The target is an LmbE family protein with the sequence: MSEEHVVVIFPHPDDESFGASGTIAKYREKGVPVTYLCGTLGEMGRNMGNPVFANRETLSSYRKKELEEAAKQLDINVEFLGYRDKTLEFEPIEKVASHLKEKIEDLNATLVITHYPGYAVHPDHDALGAAAVEAVKKIDSLKRPDVWMHAISNNHEAELGEPELIYDITPYWERKLAAIKAHLSQADGMMSLLNDQPEQLERLKTERFYRYSFT

The starting nanobody, numbered sequentially along its chain, is: EVQLVESGGGLVRAGGSLRLSCAASLRTYSFDNVIIGWFRQDPGKEREFVAAIPWKNGSPSYPDSVKGRFTISKDNARNAVYLQMNNLKPEDTAVYYCAVGLSIYPFMNYFHYWGQGTQVTVSS

Predicted complex (target, then binder):
């Protein structure tokens, strides 16, 4: 029987928790290994805690530790890819794709979860998602993982249609919430907004993906 | 592309009032699930959250430092948000930035677009 391995590829600490951590928890419940390839340390983020506890020089260290704690909560492995926050769009796509291809192959990935290029709002999201798709396209078709793409722009359904994969992750909500809360520098302000916005909270209880087609 | 145009900053004495405006053009992005807000920054300090309002459903949010003194509101016809700042204090002196989140999860993915800022100076 083939062994499954899910590889999640997003640029920032916390992307995995908001977009995919319920799905991650589902795979971990089945005993499937999951590895998060995190593109950057999120060092150019504007949130420094609430009340403020970080600054521009210390934020990357906090966010690294926060992601390591979130990974502990989700029972996953984390690898940092070493790119700099807000610069992924300027990296040559072939360089990033070759780097990701090596990681995907070394991990024997059967599923890659990444951002939907052009529908992920942030340039780092779009660039890393595009590089991940290119990486998988370069893998031998007999060994190629499935690719799921997470779109987050508020125009994506109007332009792309309804996502093919919509998962109710309510059974994994406590795991997702624990992972979100581990991102202390990012979550305190967000938790305040969540308390005021119950409809937004309900959106977090589904996780949604498009499948990439290798036609 | 997305544009945020701030106005209304200036010099005011402590105890006074100012009203900031931010006109938003979101191009192809929907105003559904959009949150628009205000941040401020003193030189040498990190940017501080001041106020946010969901465009469709939900209540404004404020930190304790401005609650009761500042009010955020919106004008659907003009695609604009306003920050009414009352009982201003010298510590409110900062550059104020309008910002918008354009994800289906606007509270999670930061504010993705920012205006150029408008100076507010409160003299004692």
């Amino acid at each position: 029987m083939s062994e499954e391995h899910v590889v999640v590829i997003f640029p920032h600490p916390d992307d995995e928790s908001f977009g995919a951590s319920g799905t991650i928890a589902k795979y971990r419940e089945k005993g499937v290994p999951v590895t998060y390839l995190c593109g950057t340390l999120g060092e150019m983020g504007r949130n420094m805690g609430n009340p403020v506890f970080a600054n521009r020089e210390t934020l990357s260290s906090y966010r690294k530790k926060e992601l390591e704690e979130a990974a502990k909560q989700l029972d996953i492995n984390v690898e940092f890819l070493g790119y700099r926050d807000k610069t992924l769009e300027f990296e040559p796509i072939e360089k990033v794709a070759s780097h990701l291809k090596e990681k995907i192959e070394d991990l024997n990935a059967t599923l890659v979860i990444t951002h939907y290029p052009g529908y992920a709002v942030h340039p780092d999201h779009d660039a890393l998602g595009a590089a991940a798709v290119e990486a998988v396209k370069k893998i031998d078709s007999l060994k190629r993982p499935d690719v799921w793409m997470h779109a987050i722009s508020n125009n994506h359904e109007a332009e792309l249609g309804e996502p093919e994969l919509i998962y109710d992750i309510t059974p994994y909500w406590e795991r997702k919430l624990a992972a979100i809360k581990a991102h202390l520098s990012q979550a305190d302000g967000m938790m305040s907004l969540l308390n005021d916005q119950p409809e937004q909270l309900e959106r977090l209880k589904t996780e949604r993906f498009y499948r990439y087609s290798f036609t | 592309e997305v544009q945020l145009v701030e106005s209304g900053g200036g010099l005011v004495r402590a105890g006074g009032s100012l009203r900031l405006s931010c006109a938003a053009s979101l191009r192809t992005y929907s105003f559904d699930n959009v949150i628009i807000g205000w941040f401020r920054q003193d030189p040498g300090k990190e940017r501080e959250f001041v106020a946010a309002i969901p465009w469709k459903n939900g209540s404004p949010s404020y930190p304790d430092s401005v609650k009761g003194r500042f009010t955020i509101s919106k004008d659907n016809a003009r695609n604009a948000v306003y920050l009414q700042m009352n009982n201003l204090k010298p510590e409110d002196t900062a550059v104020y930035y309008c910002a918008v989140g354009l994800s289906i999860y606007p509270f999670m993915n930061y504010f993705h677009y920012w205006g150029q800022g408008t100076q507010v100076t409160v003299s004692s």

Every structure and every gain, loss or lack of change described here is computed rather than measured.

The first round puts methionine in place of the binder's Asp32, leucine in place of Ser59, isoleucine in place of Pro60 and phenylalanine in place of Met108. In the parent, the best design so far, the backbones of Asp32 and Ser59 hydrogen-bond to target Asn154 and Gln197 respectively, Pro60 makes no lasting contact, and Met108 rests on target Phe18. The variant ranks far worse. It has no reliable pose, and no single edit can be blamed.

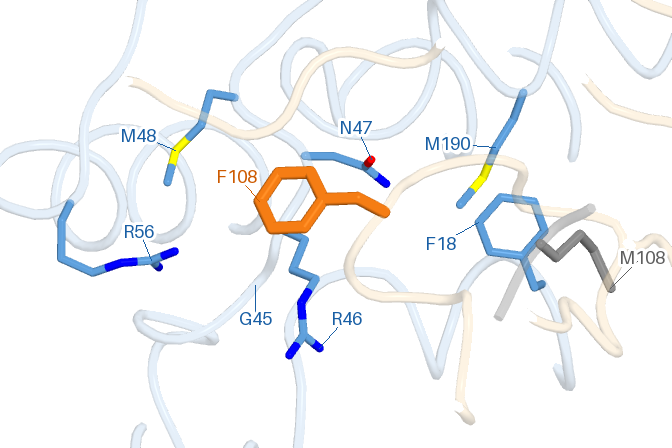
Phenylalanine in place of Met108, overlaid on the parent's pose near target Phe18 and Met190, with the old side chain gray, the new one orange and target residues blue. The close-ups each come from a single predicted structure, whose polar contacts are dashed; the text follows the consensus of the predictions, so the two can differ.

Round two tries aspartate in place of Asn33, a CDR1 residue that hydrogen-bonds to and lies against target Arg203. This is predicted to impair binding severely. No dependable pose emerges, and the contacts do not explain why an acid fares so poorly beside an arginine.

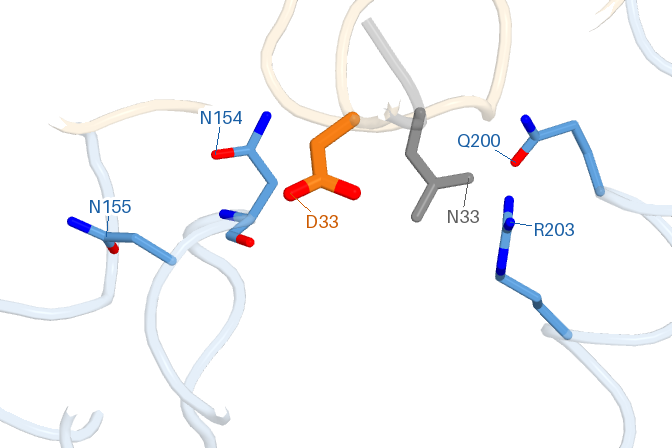
Aspartate in place of Asn33, overlaid on the parent's pose near target Asn154 and Arg203.

Next comes proline in place of Ile104 in CDR3. The isoleucine pairs backbone to backbone with target Ile152 and nestles against Ile152, Asn154 and His156. The variant scores below the parent, with an uncertain pose. Proline lacks an amide hydrogen and restricts the chain, so it may disrupt that pairing.

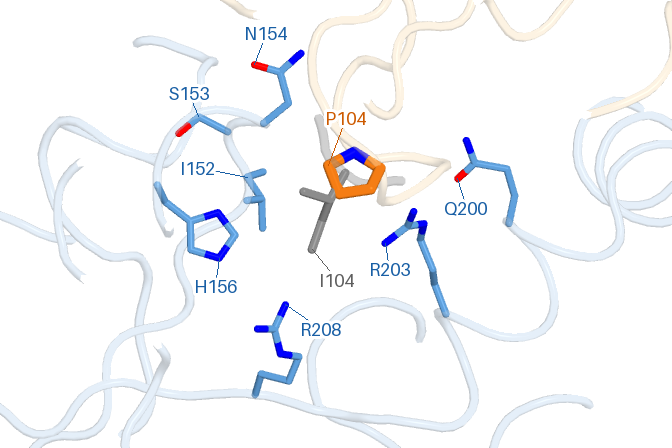
Proline in place of Ile104, with target Ile152, Asn154 and His156.

Round four combines arginine in place of Tyr29, aspartate in place of Ser30, lysine in place of Ser61 and isoleucine in place of Tyr110. Tyr29 lies against target Asn154 and Asn155, Ser30's backbone bonds to Asn154, Ser61 grazes Leu193, and Tyr110 hydrogen-bonds to Asp14. The set underperforms badly in silico. Without a trustworthy pose, its effects cannot be separated.

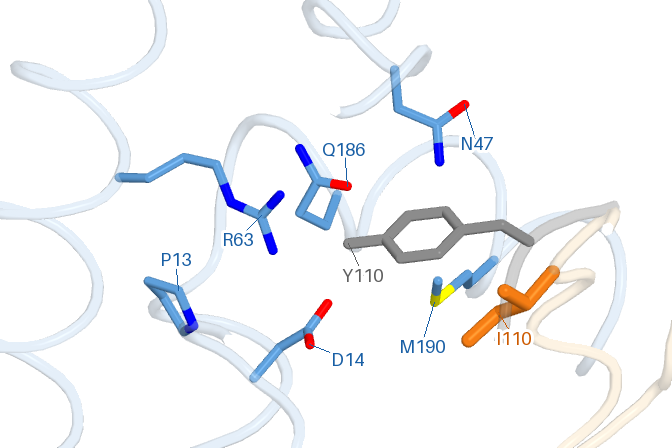
Isoleucine in place of Tyr110, overlaid on the parent's pose near target Asp14 and Asn47.

Round five tests aspartate in place of Tyr29, whose ring covers target Asn154 and Asn155. The edit is predicted to be harmful. The pose is unresolved, but a short, charged side chain probably cannot replace the ring's broad surface.

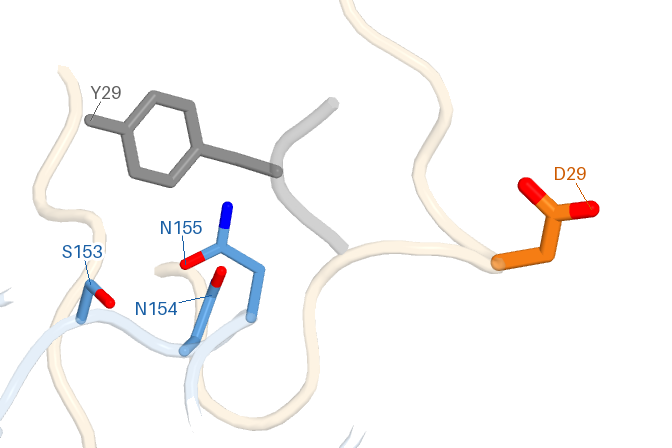
Aspartate in place of Tyr29, overlaid on the parent's pose near target Asn154 and Asn155.

Round six uses valine in place of Tyr29, phenylalanine in place of Ile104, histidine in place of Tyr105 and phenylalanine in place of Tyr110. Tyr29 and Ile104 meet the target around Asn154, Tyr105 contacts His150, Ile152 and Arg203, and Tyr110 bonds to Asp14. The result falls far below the parent. No pose is credible, perhaps because so much of the interface changes together.

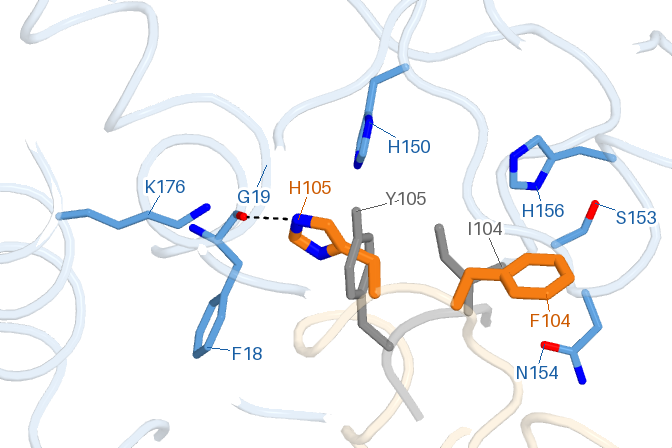
Phenylalanine in place of Ile104 and histidine in place of Tyr105, with target Phe18, His150 and Asn154.

Round seven sets arginine in place of Ser103, which sits against target Ile152. It ranks far worse. The binder cannot be placed with confidence, and a long, charged side chain plausibly has no room here.

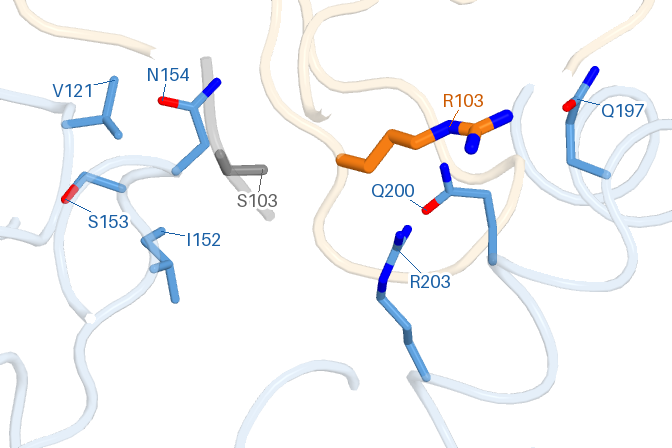
Arginine in place of Ser103, overlaid on the parent's pose near target Val121 and Ile152.

Round eight introduces phenylalanine in place of Pro54, a CDR2 residue touching target Gln197. Binding is predicted to improve greatly, and the variant becomes the parent. The pose shifts, with the ring lying on target Leu194, Gln197 and Gln200 and binder Pro106 reaching target Met190 and Leu194. Burial of this partly hydrophobic surface likely outweighs the lost salt bridge between binder Glu46 and target Arg56.

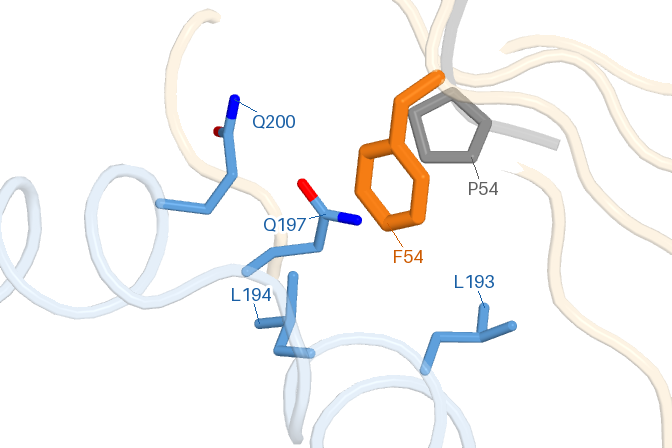
Phenylalanine in place of Pro54, with target Leu193, Leu194, Gln197 and Gln200.

Round nine brings threonine in place of both Ser30 and Asn33, aspartate in place of Gly101 and valine in place of Leu102. Ser30 and Leu102 bond through their backbones to target Asn154, Asn33 leans on Arg203, and Gly101 has no stable partner. The combination outperforms the parent in silico and is carried forward. The backbone bonds persist, Thr33 adds a hydrogen bond to target Asn154, and Val102 reaches Val121, while Asp101 makes no regular contact. Branched side chains may steady the loops, though no edit is isolated.

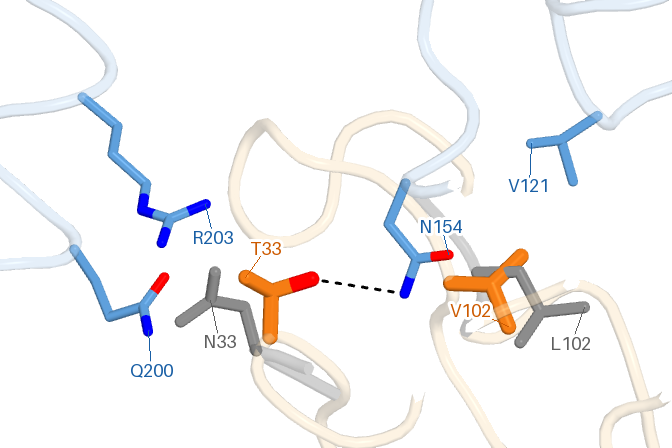
Valine in place of Leu102 and threonine in place of Asn33, with target Val121, Asn154 and Arg203.

Round ten has histidine in place of Asn109, which touches target Val121 and hydrogen-bonds to His125. The variant ranks worse. The histidine instead bonds to target Asp14 and contacts Phe18, while binder Ile104 loses its packing on target Ile152. The larger ring may displace CDR3.

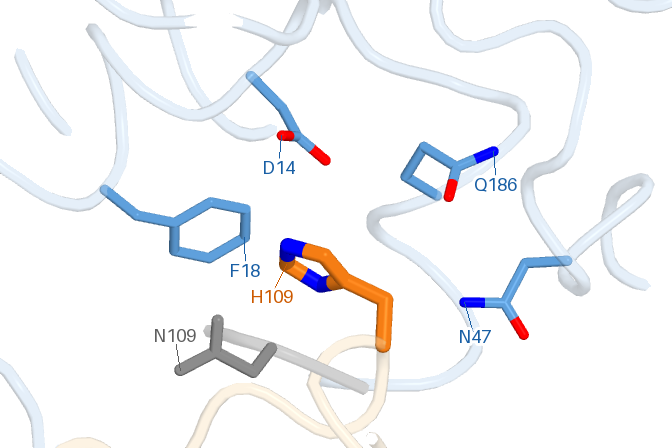
Histidine in place of Asn109 near target Asp14 and Phe18, with the parent overlaid on the new pose.

Round eleven puts alanine in place of Val34, lysine in place of Ile35, arginine in place of Met108 and glycine in place of Asn109. Val34 brushes target Asn154, Ile35 has no consistent contact, Met108 lies among Phe18, Gly19, His150 and Ile152, and Asn109 meets Val121 and His125. The variant scores above the parent and replaces it. Arg108 forms a salt bridge with target Asp14 and stays on Phe18, whereas the other new residues touch little or nothing. The charge pair is a plausible cause, but the edits share the credit.

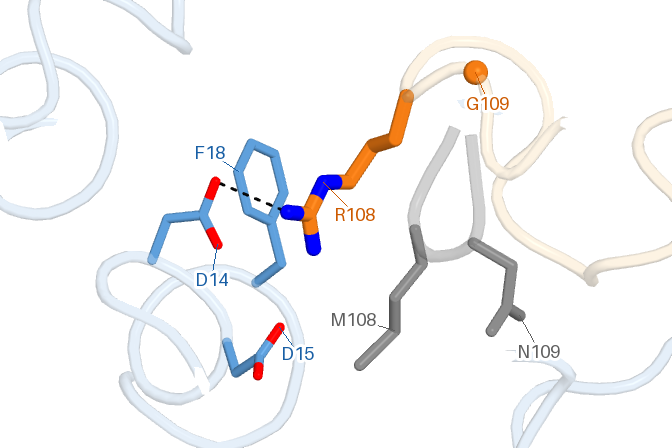
Arginine in place of Met108 and glycine in place of Asn109 near target Asp14 and Phe18, with the parent overlaid on the new pose.

Round twelve tries alanine in place of His112, which rests on target Pro123. The edit is predicted to be helpful and is kept. Alanine only skims target Val121, but binder Phe39, Phe54 and Ser103 gain contact with target Arg46, Leu193 and Val121 respectively. Removing bulk may let the binder settle more closely.

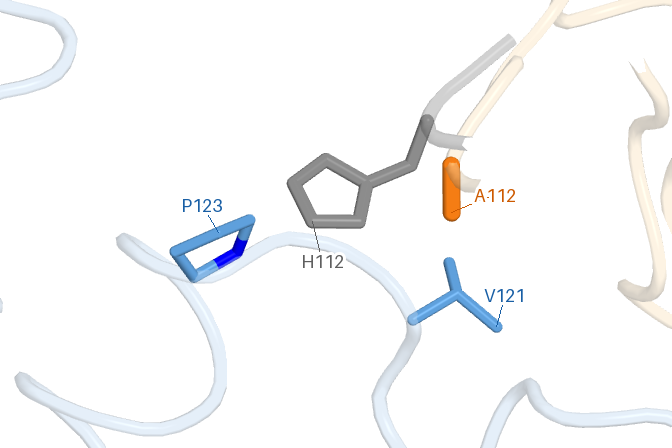
Alanine in place of His112, with target Val121 and Pro123.

Round thirteen combines asparagine in place of Thr30, leucine in place of Lys35, aspartate in place of Asn57 and methionine in place of Arg108. Thr30 holds target Asn154, Lys35 grazes Leu193, Asn57 bonds to Gln197 and the Asp196 backbone, and Arg108 pairs with Asp14. Predicted binding is greatly impaired. Met108 cannot form the salt bridge, Asp57 lies near the like-charged target Glu199, and binder Lys56 loses its own bridge to Glu199. Poorer charge matching is a likely contributor.

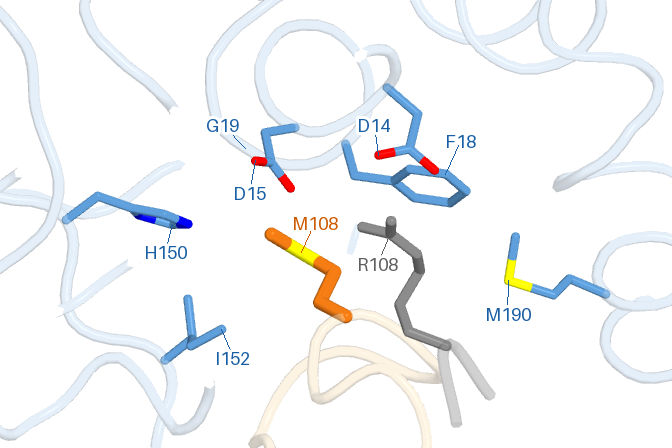
Methionine in place of Arg108, with target Asp14, Phe18 and Met190.

Round fourteen tests isoleucine in place of Pro106, which sits on target Gln200. It underperforms the parent in silico. Isoleucine keeps that contact and adds a backbone hydrogen bond, but binder Ser103 and Tyr110 both slip off target Val121. Proline's rigidity probably helps shape CDR3.

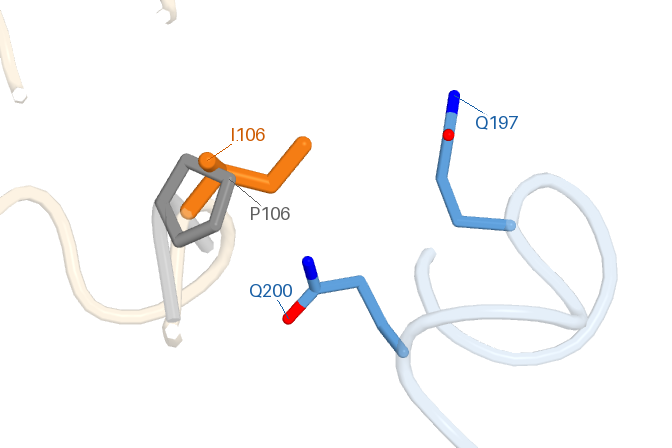
Isoleucine in place of Pro106, with target Gln197 and Gln200.

Round fifteen uses isoleucine in place of Ser103, now lodged against target Val121 and Ile152. The variant ranks far worse and has no reliable pose. Together with the arginine result, this suggests that the site limits size, even for a hydrophobic residue.

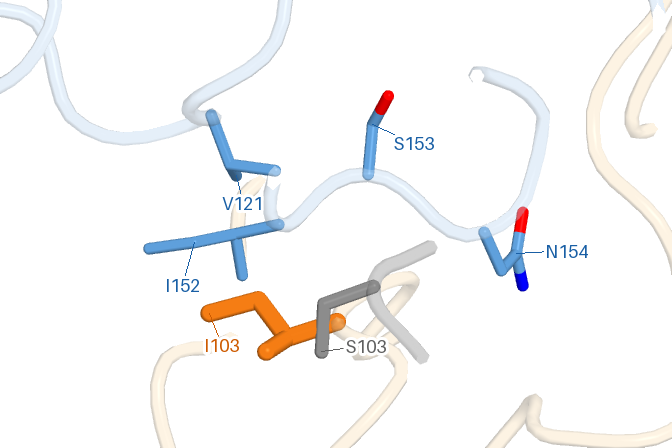
Isoleucine in place of Ser103, with target Val121 and Ile152.

Round sixteen restores starting residues: serine in place of Thr30, asparagine in place of both Thr33 and Gly109, and methionine in place of Arg108. The threonines bond to target Asn154, Arg108 engages Asp14, Phe18 and Met190, and Gly109 brushes Arg46. The result scores far below the parent. Ser30 and Asn33 still bond to Asn154, but the salt bridges to target Asp14 and Glu199 vanish again. This fits a role for Arg108 without isolating it.

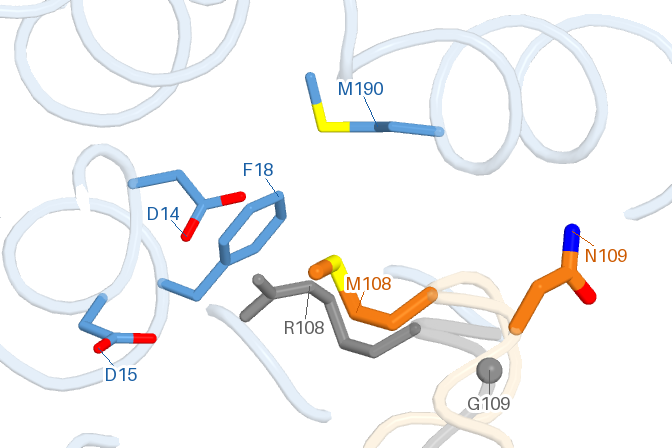
Methionine in place of Arg108 and asparagine in place of Gly109, with target Asp14 and Phe18.

Round seventeen brings glutamine in place of Asn57, proline in place of Ser59, aspartate in place of Ser61 and glutamate in place of Pro106. Asn57 bonds to target Asp196 and Gln197, Ser59 skims the same residues, Ser61 grazes Leu193, and Pro106 meets Gln200. The set is predicted to be very harmful. The pose is indeterminate, although altered loop shapes and acids near the target's Asp196 and Glu199 could both contribute.

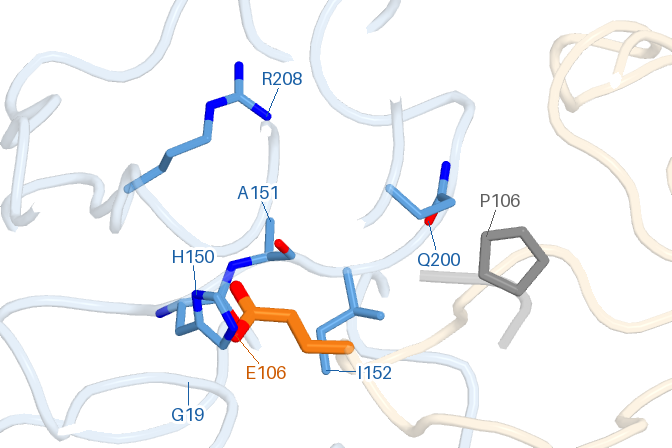
Glutamate in place of Pro106, overlaid on the parent's pose near target Ile152 and Gln200.

Round eighteen puts tyrosine in place of Thr30, which lies against target Asn154 and bonds to it through the backbone. The variant ranks far worse. Tyrosine retains both interactions, so local contacts do not explain the drop. Its bulk may disturb CDR3 indirectly, since binder Tyr105 trades its packing on target His150 and Arg203 for hydrogen bonds to His150 and the Phe18 backbone.

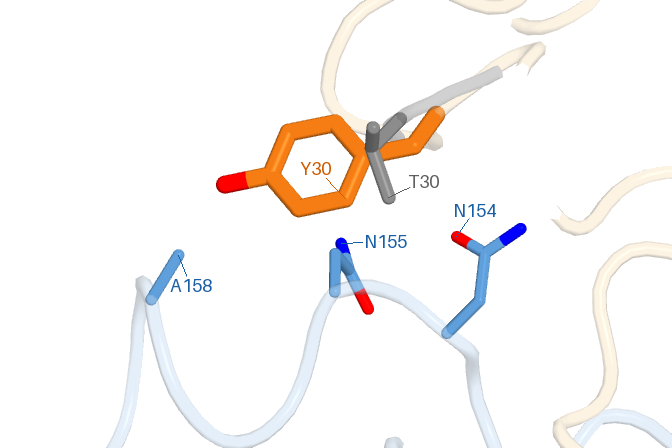
Tyrosine in place of Thr30, with target Asn154, Asn155 and Ala158.

The best design overall comes from round twelve and carries the edits of rounds eight, nine, eleven and twelve. It ranks far better than the start and has a confidently predicted interface. Its sequence is: EVQLVESGGGLVRAGGSLRLSCAASLRTYTFDTAKIGWFRQDPGKEREFVAAIFWKNGSPSYPDSVKGRFTISKDNARNAVYLQMNNLKPEDTAVYYCAVDVSIYPFRGYFAYWGQGTQVTVSS

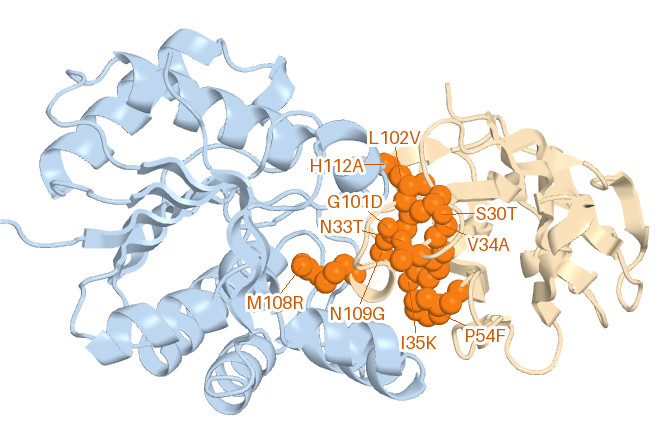
The final complex, with the target pale blue, the binder pale orange and side chains that differ from the start as orange spheres.

The predictions favor a binder whose CDR3 backbone pairs with target Ile152 and Asn154 through Ile104 and Val102, supported in CDR1 by an aromatic Tyr29 and compact, polar Thr30 and Thr33. Within CDR3, they favor a small residue at 103, a rigid proline at 106 and little bulk at 109 and 112. Binder Phe54 gives the largest single-edit gain and, with Phe107, covers the target's helical surface around Met190, Leu193, Leu194 and Leu204. Binder Tyr105 lies on target His150, Ile152 and Arg203, and Tyr110 on Val121 and His125. Positive side chains appear to suit the target's acids, with Arg108 at Asp14 and Lys56 at Glu199, though neither is tested alone. The predictions disfavor aspartate at binder positions 29 and 33, proline at 104, bulky residues at 30 and 103, and probably negative charge near target Glu199.